# Shaping a minibinder against a haloacid dehalogenase-like hydrolase

The starting design is a helical minibinder of 77 residues that rests its first two helices, and the loop between them, against a haloacid dehalogenase-like hydrolase from Mycosphaerellales. All structures and binding outcomes here are computed predictions, with no experimental measurements behind them.

Target sequence, possibly one domain of the protein: MATSEKNVVFDVVGTLVGYEVLNEAIDKRMGDRLRAQGIEPSFMGYTWIEVAEREYTYLSMSGKYVTFAGCFEQLFWRILFKAGIVNARDFASTDDLTYIMEEGYMKLQLRPGAS

Starting binder: GAEAAAIVYMLAEMLNYLIDLQGDPMTEEEKETFKEMLRGVIRRVDAALQYVPDLTPEQKRALRRMRREAQEILDAA

Here is the predicted structure of the unmutated complex.
Amino acid sequence: MATSEKNVVFDVVGTLVGYEVLNEAIDKRMGDRLRAQGIEPSFMGYTWIEVAEREYTYLSMSGKYVTFAGCFEQLFWRILFKAGIVNARDFASTDDLTYIMEEGYMKLQLRPGAS
Amino acid sequence: GAEAAAIVYMLAEMLNYLIDLQGDPMTEEEKETFKEMLRGVIRRVDAALQYVPDLTPEQKRALRRMRREAQEILDAA
């Protein structure tokens, strides 16, 4: 289906191009800690968005309503675990997550042409 | 048809995602979300078996296998 394939390609490209503010917030708040573990902030941001989109789709398919922001926020700890940080709650704090949500994620929604 | 194949593929991918999560530590809230997604697989498999036209016998067998596996994981969780 040409329309379906176009939508998939657009979503991936749009997501990658439009997420620099998030990656910058991750870098500014946690970048040195992440790099010390061999994790690039931009790869964390990319992976976090991709997993959130996937899980949001599955939650929607399951009939459970959640916001994308809530889904995204909840996944922070699992993304760190998947990146190899066994004790994510010792490595990062809820203050780190709050900073990234306010200075990164929420500012994506305010940028021109977002959505 | 192509729609039936796409539905079966998507449910298999959803279940594979959930299978991969089994090895991860989960909080109680994460575990409830995980269970809800498993229930979602089961409900959508049941709906596909009932409403999707032109499922092949192999597609029906795959759906029933996915249902059994999702239920087993749910029962163990």
């Amino acid at each position: 289906m040409a329309t379906s394939e176009k939508n998939v390609v657009f979503d991936v490209v749009g997501t990658l191009v439009g997420y620099e503010v998030l990656n910058e917030a991750i870098d500014k708040r946690m970048g040195d800690r992440l790099r010390a573990q061999g994790i690039e902030p931009s790869f964390m941001g990319y992976t976090w968005i991709e997993v959130a989109e996937r899980e949001y789709t599955y939650l929607s398919m399951s009939g459970k309503y959640v916001t994308f922001a809530g889904c995204f926020e909840q996944l922070f700890w699992r993304i760190l675990f998947k990146a190899g940080i066994v004790n994510a709650r010792d490595f990062a704090s809820t203050d780190d997550l709050t900073y990234i949500m306010e200075e990164g994620y929420m500012k994506l929604q305010l940028r021109p042409g977002a959505s | 048809g192509a729609e039936a194949a796409a539905i079966v593929y998507m449910l298999a991918e959803m279940l594979n995602y959930l299978i991969d999560l089994q090895g991860d530590p989960m909080t109680e809230e994460e575990k409830e979300t995980f269970k809800e997604m498993l229930r979602g697989v089961i409900r959508r498999v049941d709906a596909a078996l009932q409403y999707v036209p032109d499922l092949t016998p192999e597609q029906k067998r795959a759906l029933r296998r996915m249902r059994r596996e999702a239920q087993e994981i749910l029962d163990a969780a």

Residues belong to the binder unless marked as the target's. On helix 1, M10 and M14 lie against target M61, and Y17 nestles among target R54, E55 and Y58. In the loop, D24 pairs with target K82 and P25 meets target F81. Helix 2 sets M37 against target E55, Y58 and L59, while R43 and R44 hydrogen-bond to the target's backbone.

## Round 1: M26Q

M26, in the loop, has no lasting contact with the target. Does M26Q damage the interface?

Prediction: Yes, binding likely suffers badly, and the starting design is kept. The variant cannot be placed reliably on the target, so contacts offer no explanation. Methionine may help support the loop's shape.

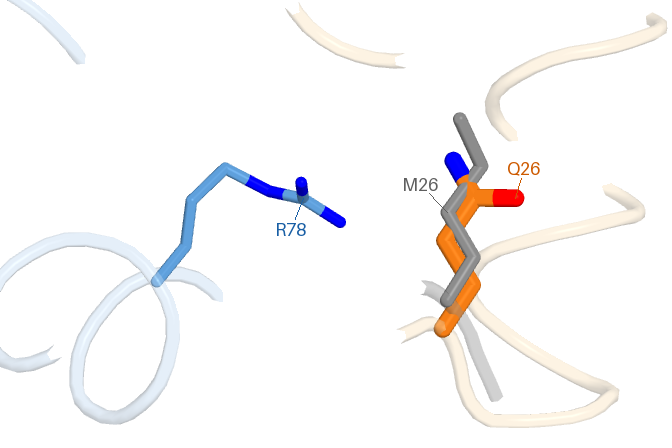
M26Q near target R78, with the old side chain gray, the new one orange and target residues blue. The close-ups each come from a single predicted structure, whose polar contacts are dashed; the text counts only contacts that most of the models share.

## Round 2: E29D + E30A

E29 and E30, on helix 2, only graze target Q74. How does E29D + E30A compare with the best design so far?

Prediction: It probably underperforms by a wide margin and is dropped. Neither shorter side chain keeps a steady hold on the target, though losing such faint contacts hardly explains so large a decline.

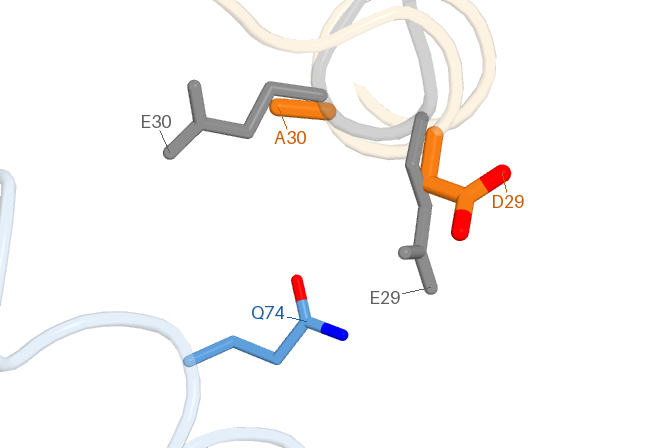
E29D and E30A beside target Q74.

## Round 3: R44M

R44, on helix 2, leans on target M61 and hydrogen-bonds to its backbone. How does R44M look for binding?

Prediction: Promising: modelled binding improves, and R44M is carried forward. M44 gives up the hydrogen bond but still meets target M61, whose greasy side chain plausibly prefers an uncharged neighbor. Elsewhere, D20 gains a salt bridge to target K82, and M14 leaves target M61.

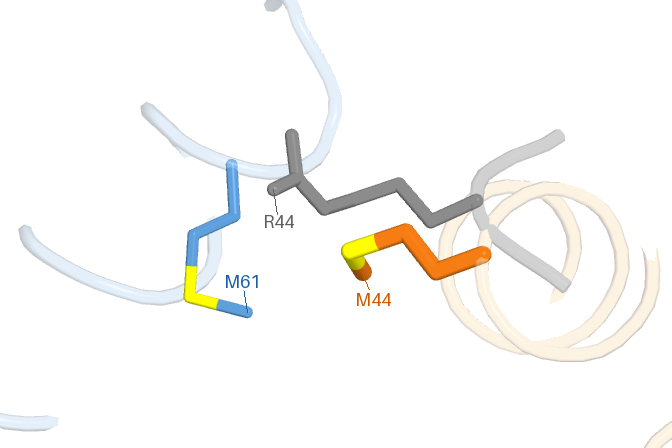
R44M beside target M61.

## Round 4: L21F + E30D

L21, on helix 1, rests on target R78, which E30 on helix 2 now brushes. Is L21F + E30D an improvement in binding?

Prediction: Yes, a predicted improvement, and both substitutions are kept. F21 stays on target R78, where an aromatic ring may suit arginine's flat, charged group. D30 and T33 gain hydrogen bonds to target Q74 and E29 settles against it, while D24 slips off target F81. Neither substitution can be credited alone.

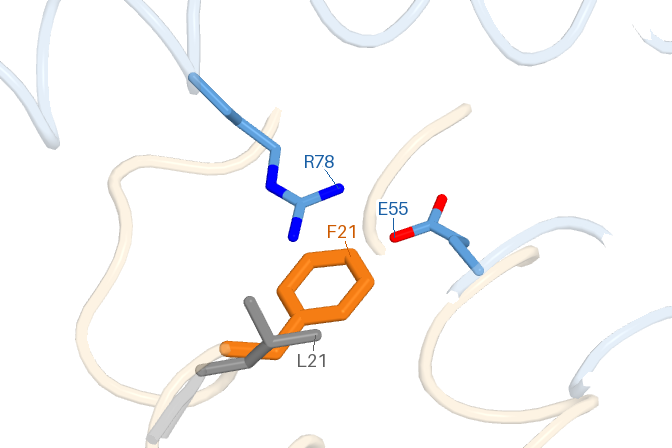
L21F with target E55 and R78.

## Round 5: Y17L + P25E + E29L

Y17, on helix 1, contacts target V51, R54, E55 and Y58, with a hydrogen bond to that glutamate. The loop's P25 meets target F81, and E29 on helix 2 meets target Q74. Does Y17L + P25E + E29L harm the interface?

Prediction: Yes, binding likely suffers greatly, and the variant is discarded. No dependable binding arrangement emerges. Leucine lacks tyrosine's ring and hydroxyl, and removing proline may loosen the loop, but the three effects cannot be separated.

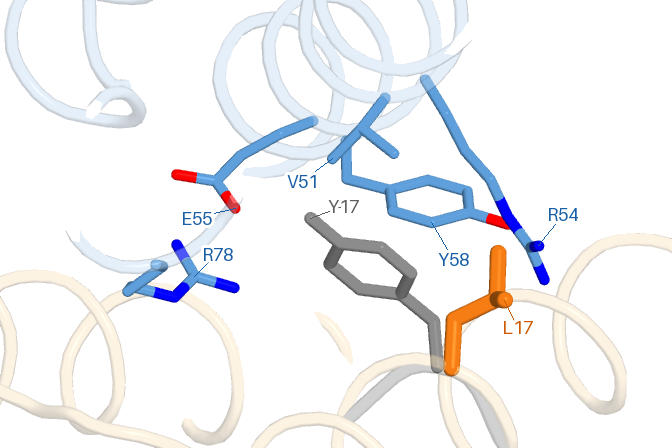
Y17L laid onto the earlier design's pose, with target V51, R54, E55, Y58 and R78.

## Round 6: E29L + T33S + M37L

Along helix 2, E29 touches target Q74, T33 hydrogen-bonds to it while resting on target L59, and M37 spans target E55, Y58 and L59. How does E29L + T33S + M37L fare against the best design so far?

Prediction: It probably underperforms and is set aside. L29 holds target Q74 through packing and a backbone hydrogen bond, and D30 gains a salt bridge to target R78. However, S33 only skims the target, and L37 loses target E55. Losing threonine's grip is one possible cause.

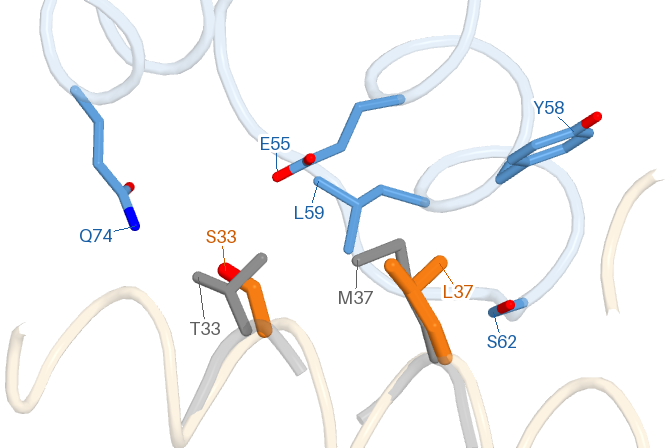
T33S and M37L with target E55, Y58, L59, S62 and Q74.

## Round 7: Y17I + E29A

Y17 links helix 1 to target V51, R54, E55 and Y58, while E29 links helix 2 to target Q74. What is the outlook for Y17I + E29A?

Prediction: Poor; computed binding deteriorates sharply, and neither substitution is kept. The variant finds no convincing position on the target. As in round 5, an aliphatic residue replaces the tyrosine, suggesting that its ring and hydroxyl matter, although both rounds also alter E29.

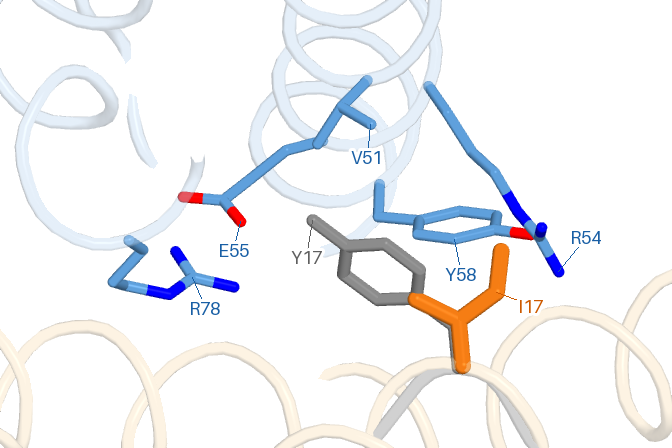
Y17I laid onto the earlier design's pose, with target V51, R54, E55, Y58 and R78.

## Round 8: M44V

M44, on helix 2, sits against target M61. Does M44V improve binding?

Prediction: No, a predicted regression, so M44 stays. V44 scarcely reaches target M61, probably because valine is too short. Y17 also loses target V51, while D30 comes to rest on target R78.

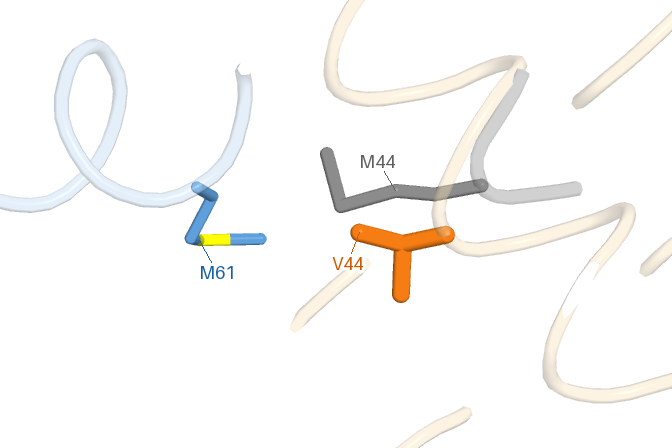
M44V beside target M61.

## Round 9: E36D + M37L + M44L

On helix 2, E36 lies along target K64, M37 covers target E55, Y58 and L59, and M44 meets target M61. Does E36D + M37L + M44L weaken the interface?

Prediction: No, it likely benefits binding, and all three are carried forward. D36 adds a salt bridge to target K64, and both leucines preserve the methionines' contacts. D24 regains target F81, and D30 settles on target R78. The new charge pair and less flexible hydrophobic side chains may both help, but neither is tested alone.

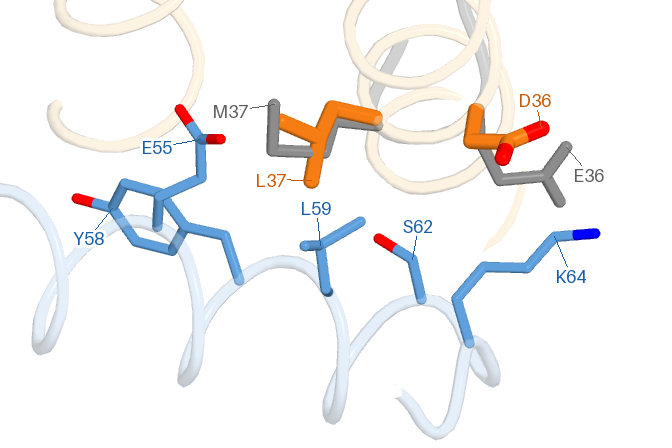
E36D and M37L with target E55, Y58, L59, S62 and K64.

## Round 10: L15S + T27W

L15, on helix 1, makes no regular target contact, and the loop's T27 just brushes target R89. How does L15S + T27W compare with the best design so far?

Prediction: It probably falls far short and is dropped. Neither new residue engages the target. E29 gains a salt bridge to target R89, but D20 loses its bridge to target K82, and D24 loses those to target R78 and K82. Tryptophan may rearrange the loop, and serine may weaken the binder's own packing.

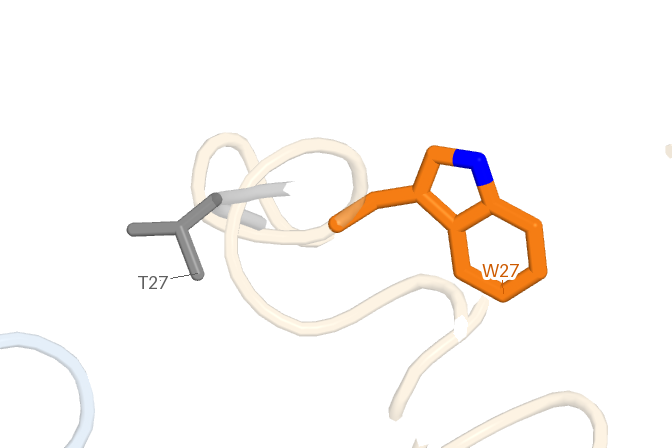
T27W, with the old binder laid onto the new pose and no target residue close enough to draw.

## Round 11: D20E + M26Q + T27W

D20, on helix 1, pairs with target K82. In the loop, M26 has no steady target partner and T27 grazes target R89. How does D20E + M26Q + T27W look for binding?

Prediction: Poor; modelled binding declines steeply, and the variant is not kept. E20 retains the salt bridge, Q26 reaches target W77 and R78, and W27 finds no partner. D24 again loses both salt bridges, which may outweigh the gains.

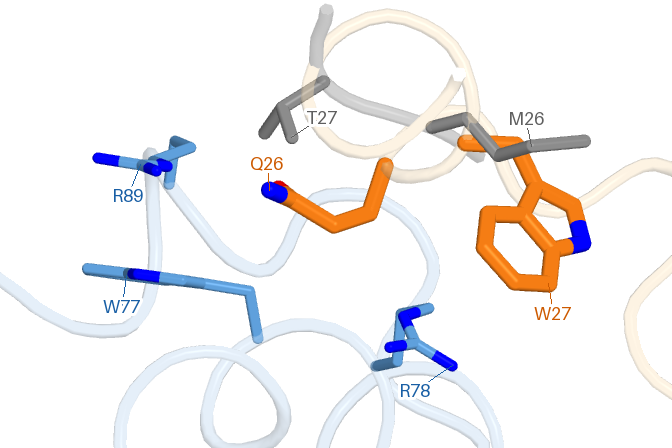
M26Q and T27W with target W77, R78 and R89.

## Round 12: M14A + D24T

M14, on helix 1, touches target Y58. The loop's D24 rests on target R78 and F81 and forms salt bridges with target R78 and K82. Is M14A + D24T an improvement?

Prediction: No, a large predicted regression, and both are rejected. A14 still touches target Y58, but T24 keeps only target F81. Neutral threonine cannot pair with the two positive charges, a likely cost, though alanine's smaller surface may contribute.

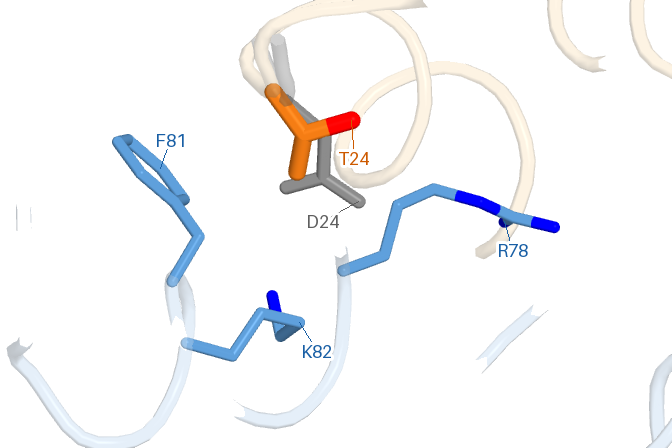
D24T with target R78, F81 and K82.

## Round 13: M10T + D20E + T27W

On helix 1, M10 meets target M61 and D20 pairs with target K82, while the loop's T27 skims target R89. Does M10T + D20E + T27W damage the interface?

Prediction: Yes, binding likely suffers severely, and none is kept. T10 still meets target M61, but E20 hardly reaches target K82 and W27 has no lasting contact. D24 loses its salt bridge to target R78, and T33 its hydrogen bond to target Q74. These polar losses may explain the decline.

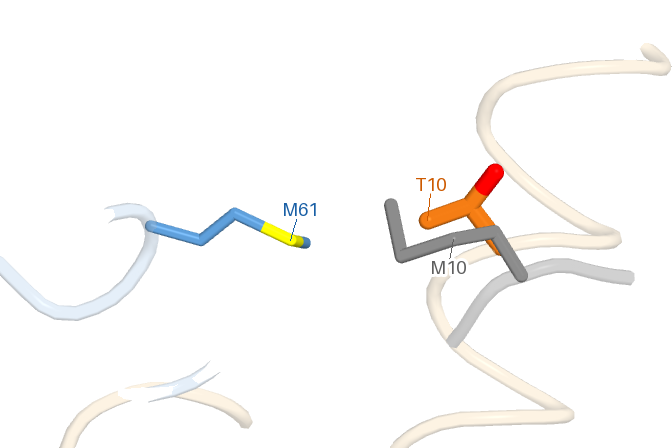
M10T beside target M61.

## Round 14: T27W

T27, in the loop, makes only glancing contact with target R89. How does T27W alone compare with the best design so far?

Prediction: It probably underperforms heavily, so T27 stays. W27 makes no steady target contact. M26 moves onto target W77 and R78 and F21 onto target K82, while D24 loses both salt bridges and E29 leaves target Q74. The bulky ring seems to reorganize the loop, and it could account for the declines in rounds 10, 11 and 13.

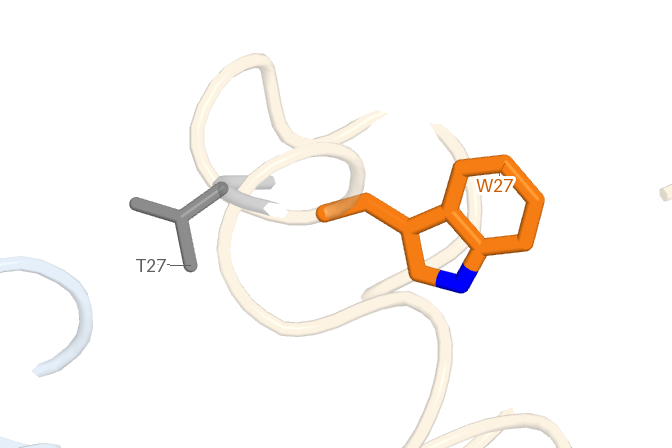
T27W, with the old binder laid onto the new pose and no target residue near enough to show.

## Round 15: M26Q + T27W + Q59H

Neither M26 in the loop nor Q59 on helix 3 regularly touches the target, and T27 brushes target R89. What is the outlook for M26Q + T27W + Q59H?

Prediction: Poor; binding is expected to deteriorate greatly, and the variant is dropped. Q26 meets target W77, while W27 and H59 stay unengaged. E29 and D30 gain salt bridges to target R89 and R78, respectively, but D20 and D24 lose theirs. T27W is probably enough to explain the result.

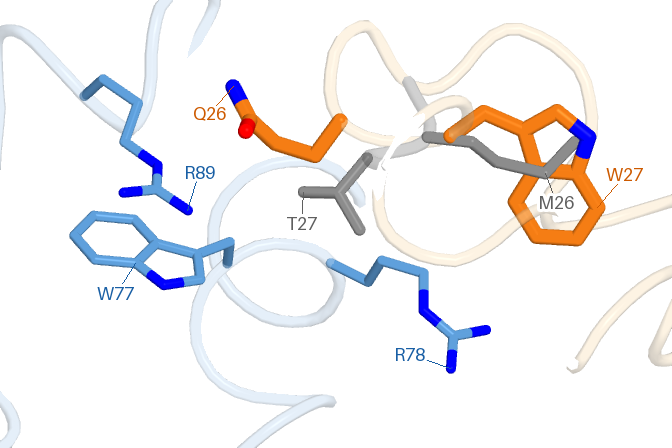
M26Q and T27W near target W77, R78 and R89.

## Round 16: E13G + D20E + T27W

On helix 1, E13 holds target R54 through a salt bridge and a backbone hydrogen bond, and D20 pairs with target K82. The loop's T27 grazes target R89. Does E13G + D20E + T27W improve binding?

Prediction: No, a large computed regression, and none is kept. The binder shifts on the target. G13 retains only the backbone bond, E20 scarcely reaches target K82, W27 lacks a partner, and D24 loses both salt bridges. Glycine may also destabilize the helix, but its effect cannot be separated from the tryptophan's.

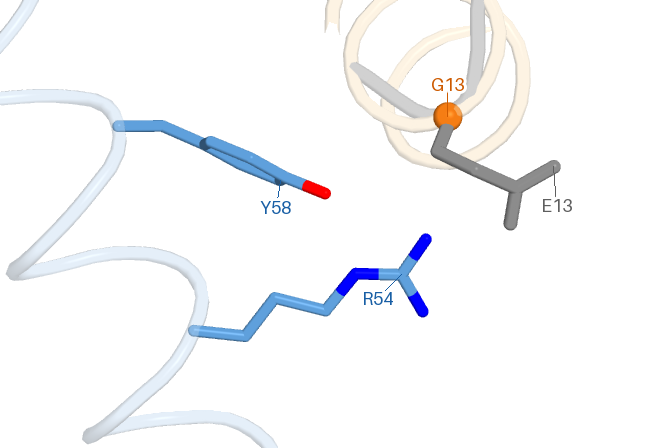
E13G with target R54 and Y58.

## The final design

The best design overall comes from round 9 and carries L21F + E30D + E36D + M37L + R44L relative to the start. It is predicted to bind far better than the starting design, and its interface is modelled with confidence.

Final binder: GAEAAAIVYMLAEMLNYLIDFQGDPMTEEDKETFKDLLRGVIRLVDAALQYVPDLTPEQKRALRRMRREAQEILDAA

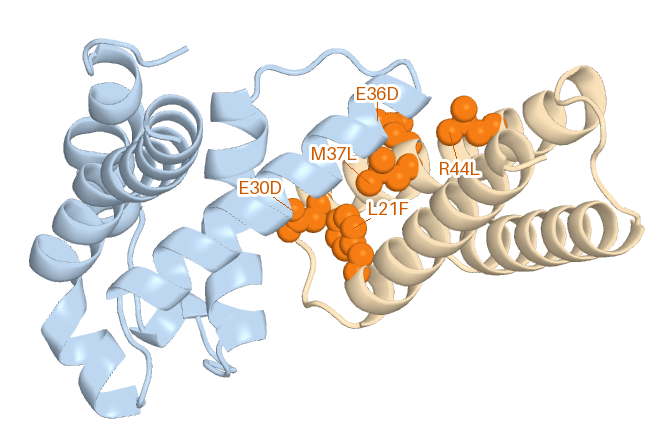
The final complex, with the target pale blue, the binder pale orange and side chains that differ from the start as orange spheres.

## What this target wants from a binder

The predictions favor hydrophobic side chains against target Y58, L59 and M61, supplied here by M10, M14, L37 and L44. Position 44 appears to need a nonpolar residue with enough reach, such as methionine or leucine. Tyrosine at 17, hydrogen-bonded to target E55, and phenylalanine at 21, against target R78, also look favorable, though neither position is varied alone.

Around this patch, the predictions favor acidic residues facing the target's positive charges: E13 for target R54, D20 for target K82, D24 for target R78 and K82, and D36 for target K64. D30 and T33 supply hydrogen bonds to target Q74, and R43 to the backbone of target S62.

The clearest substitutions to avoid are M26Q, T27W and M44V, each predicted to weaken binding by itself. Combined substitutions also argue against an aliphatic residue at 17 or losing the charge at 24. Loop residues with little target contact still matter in these models, probably because they position the neighbors that form the interface.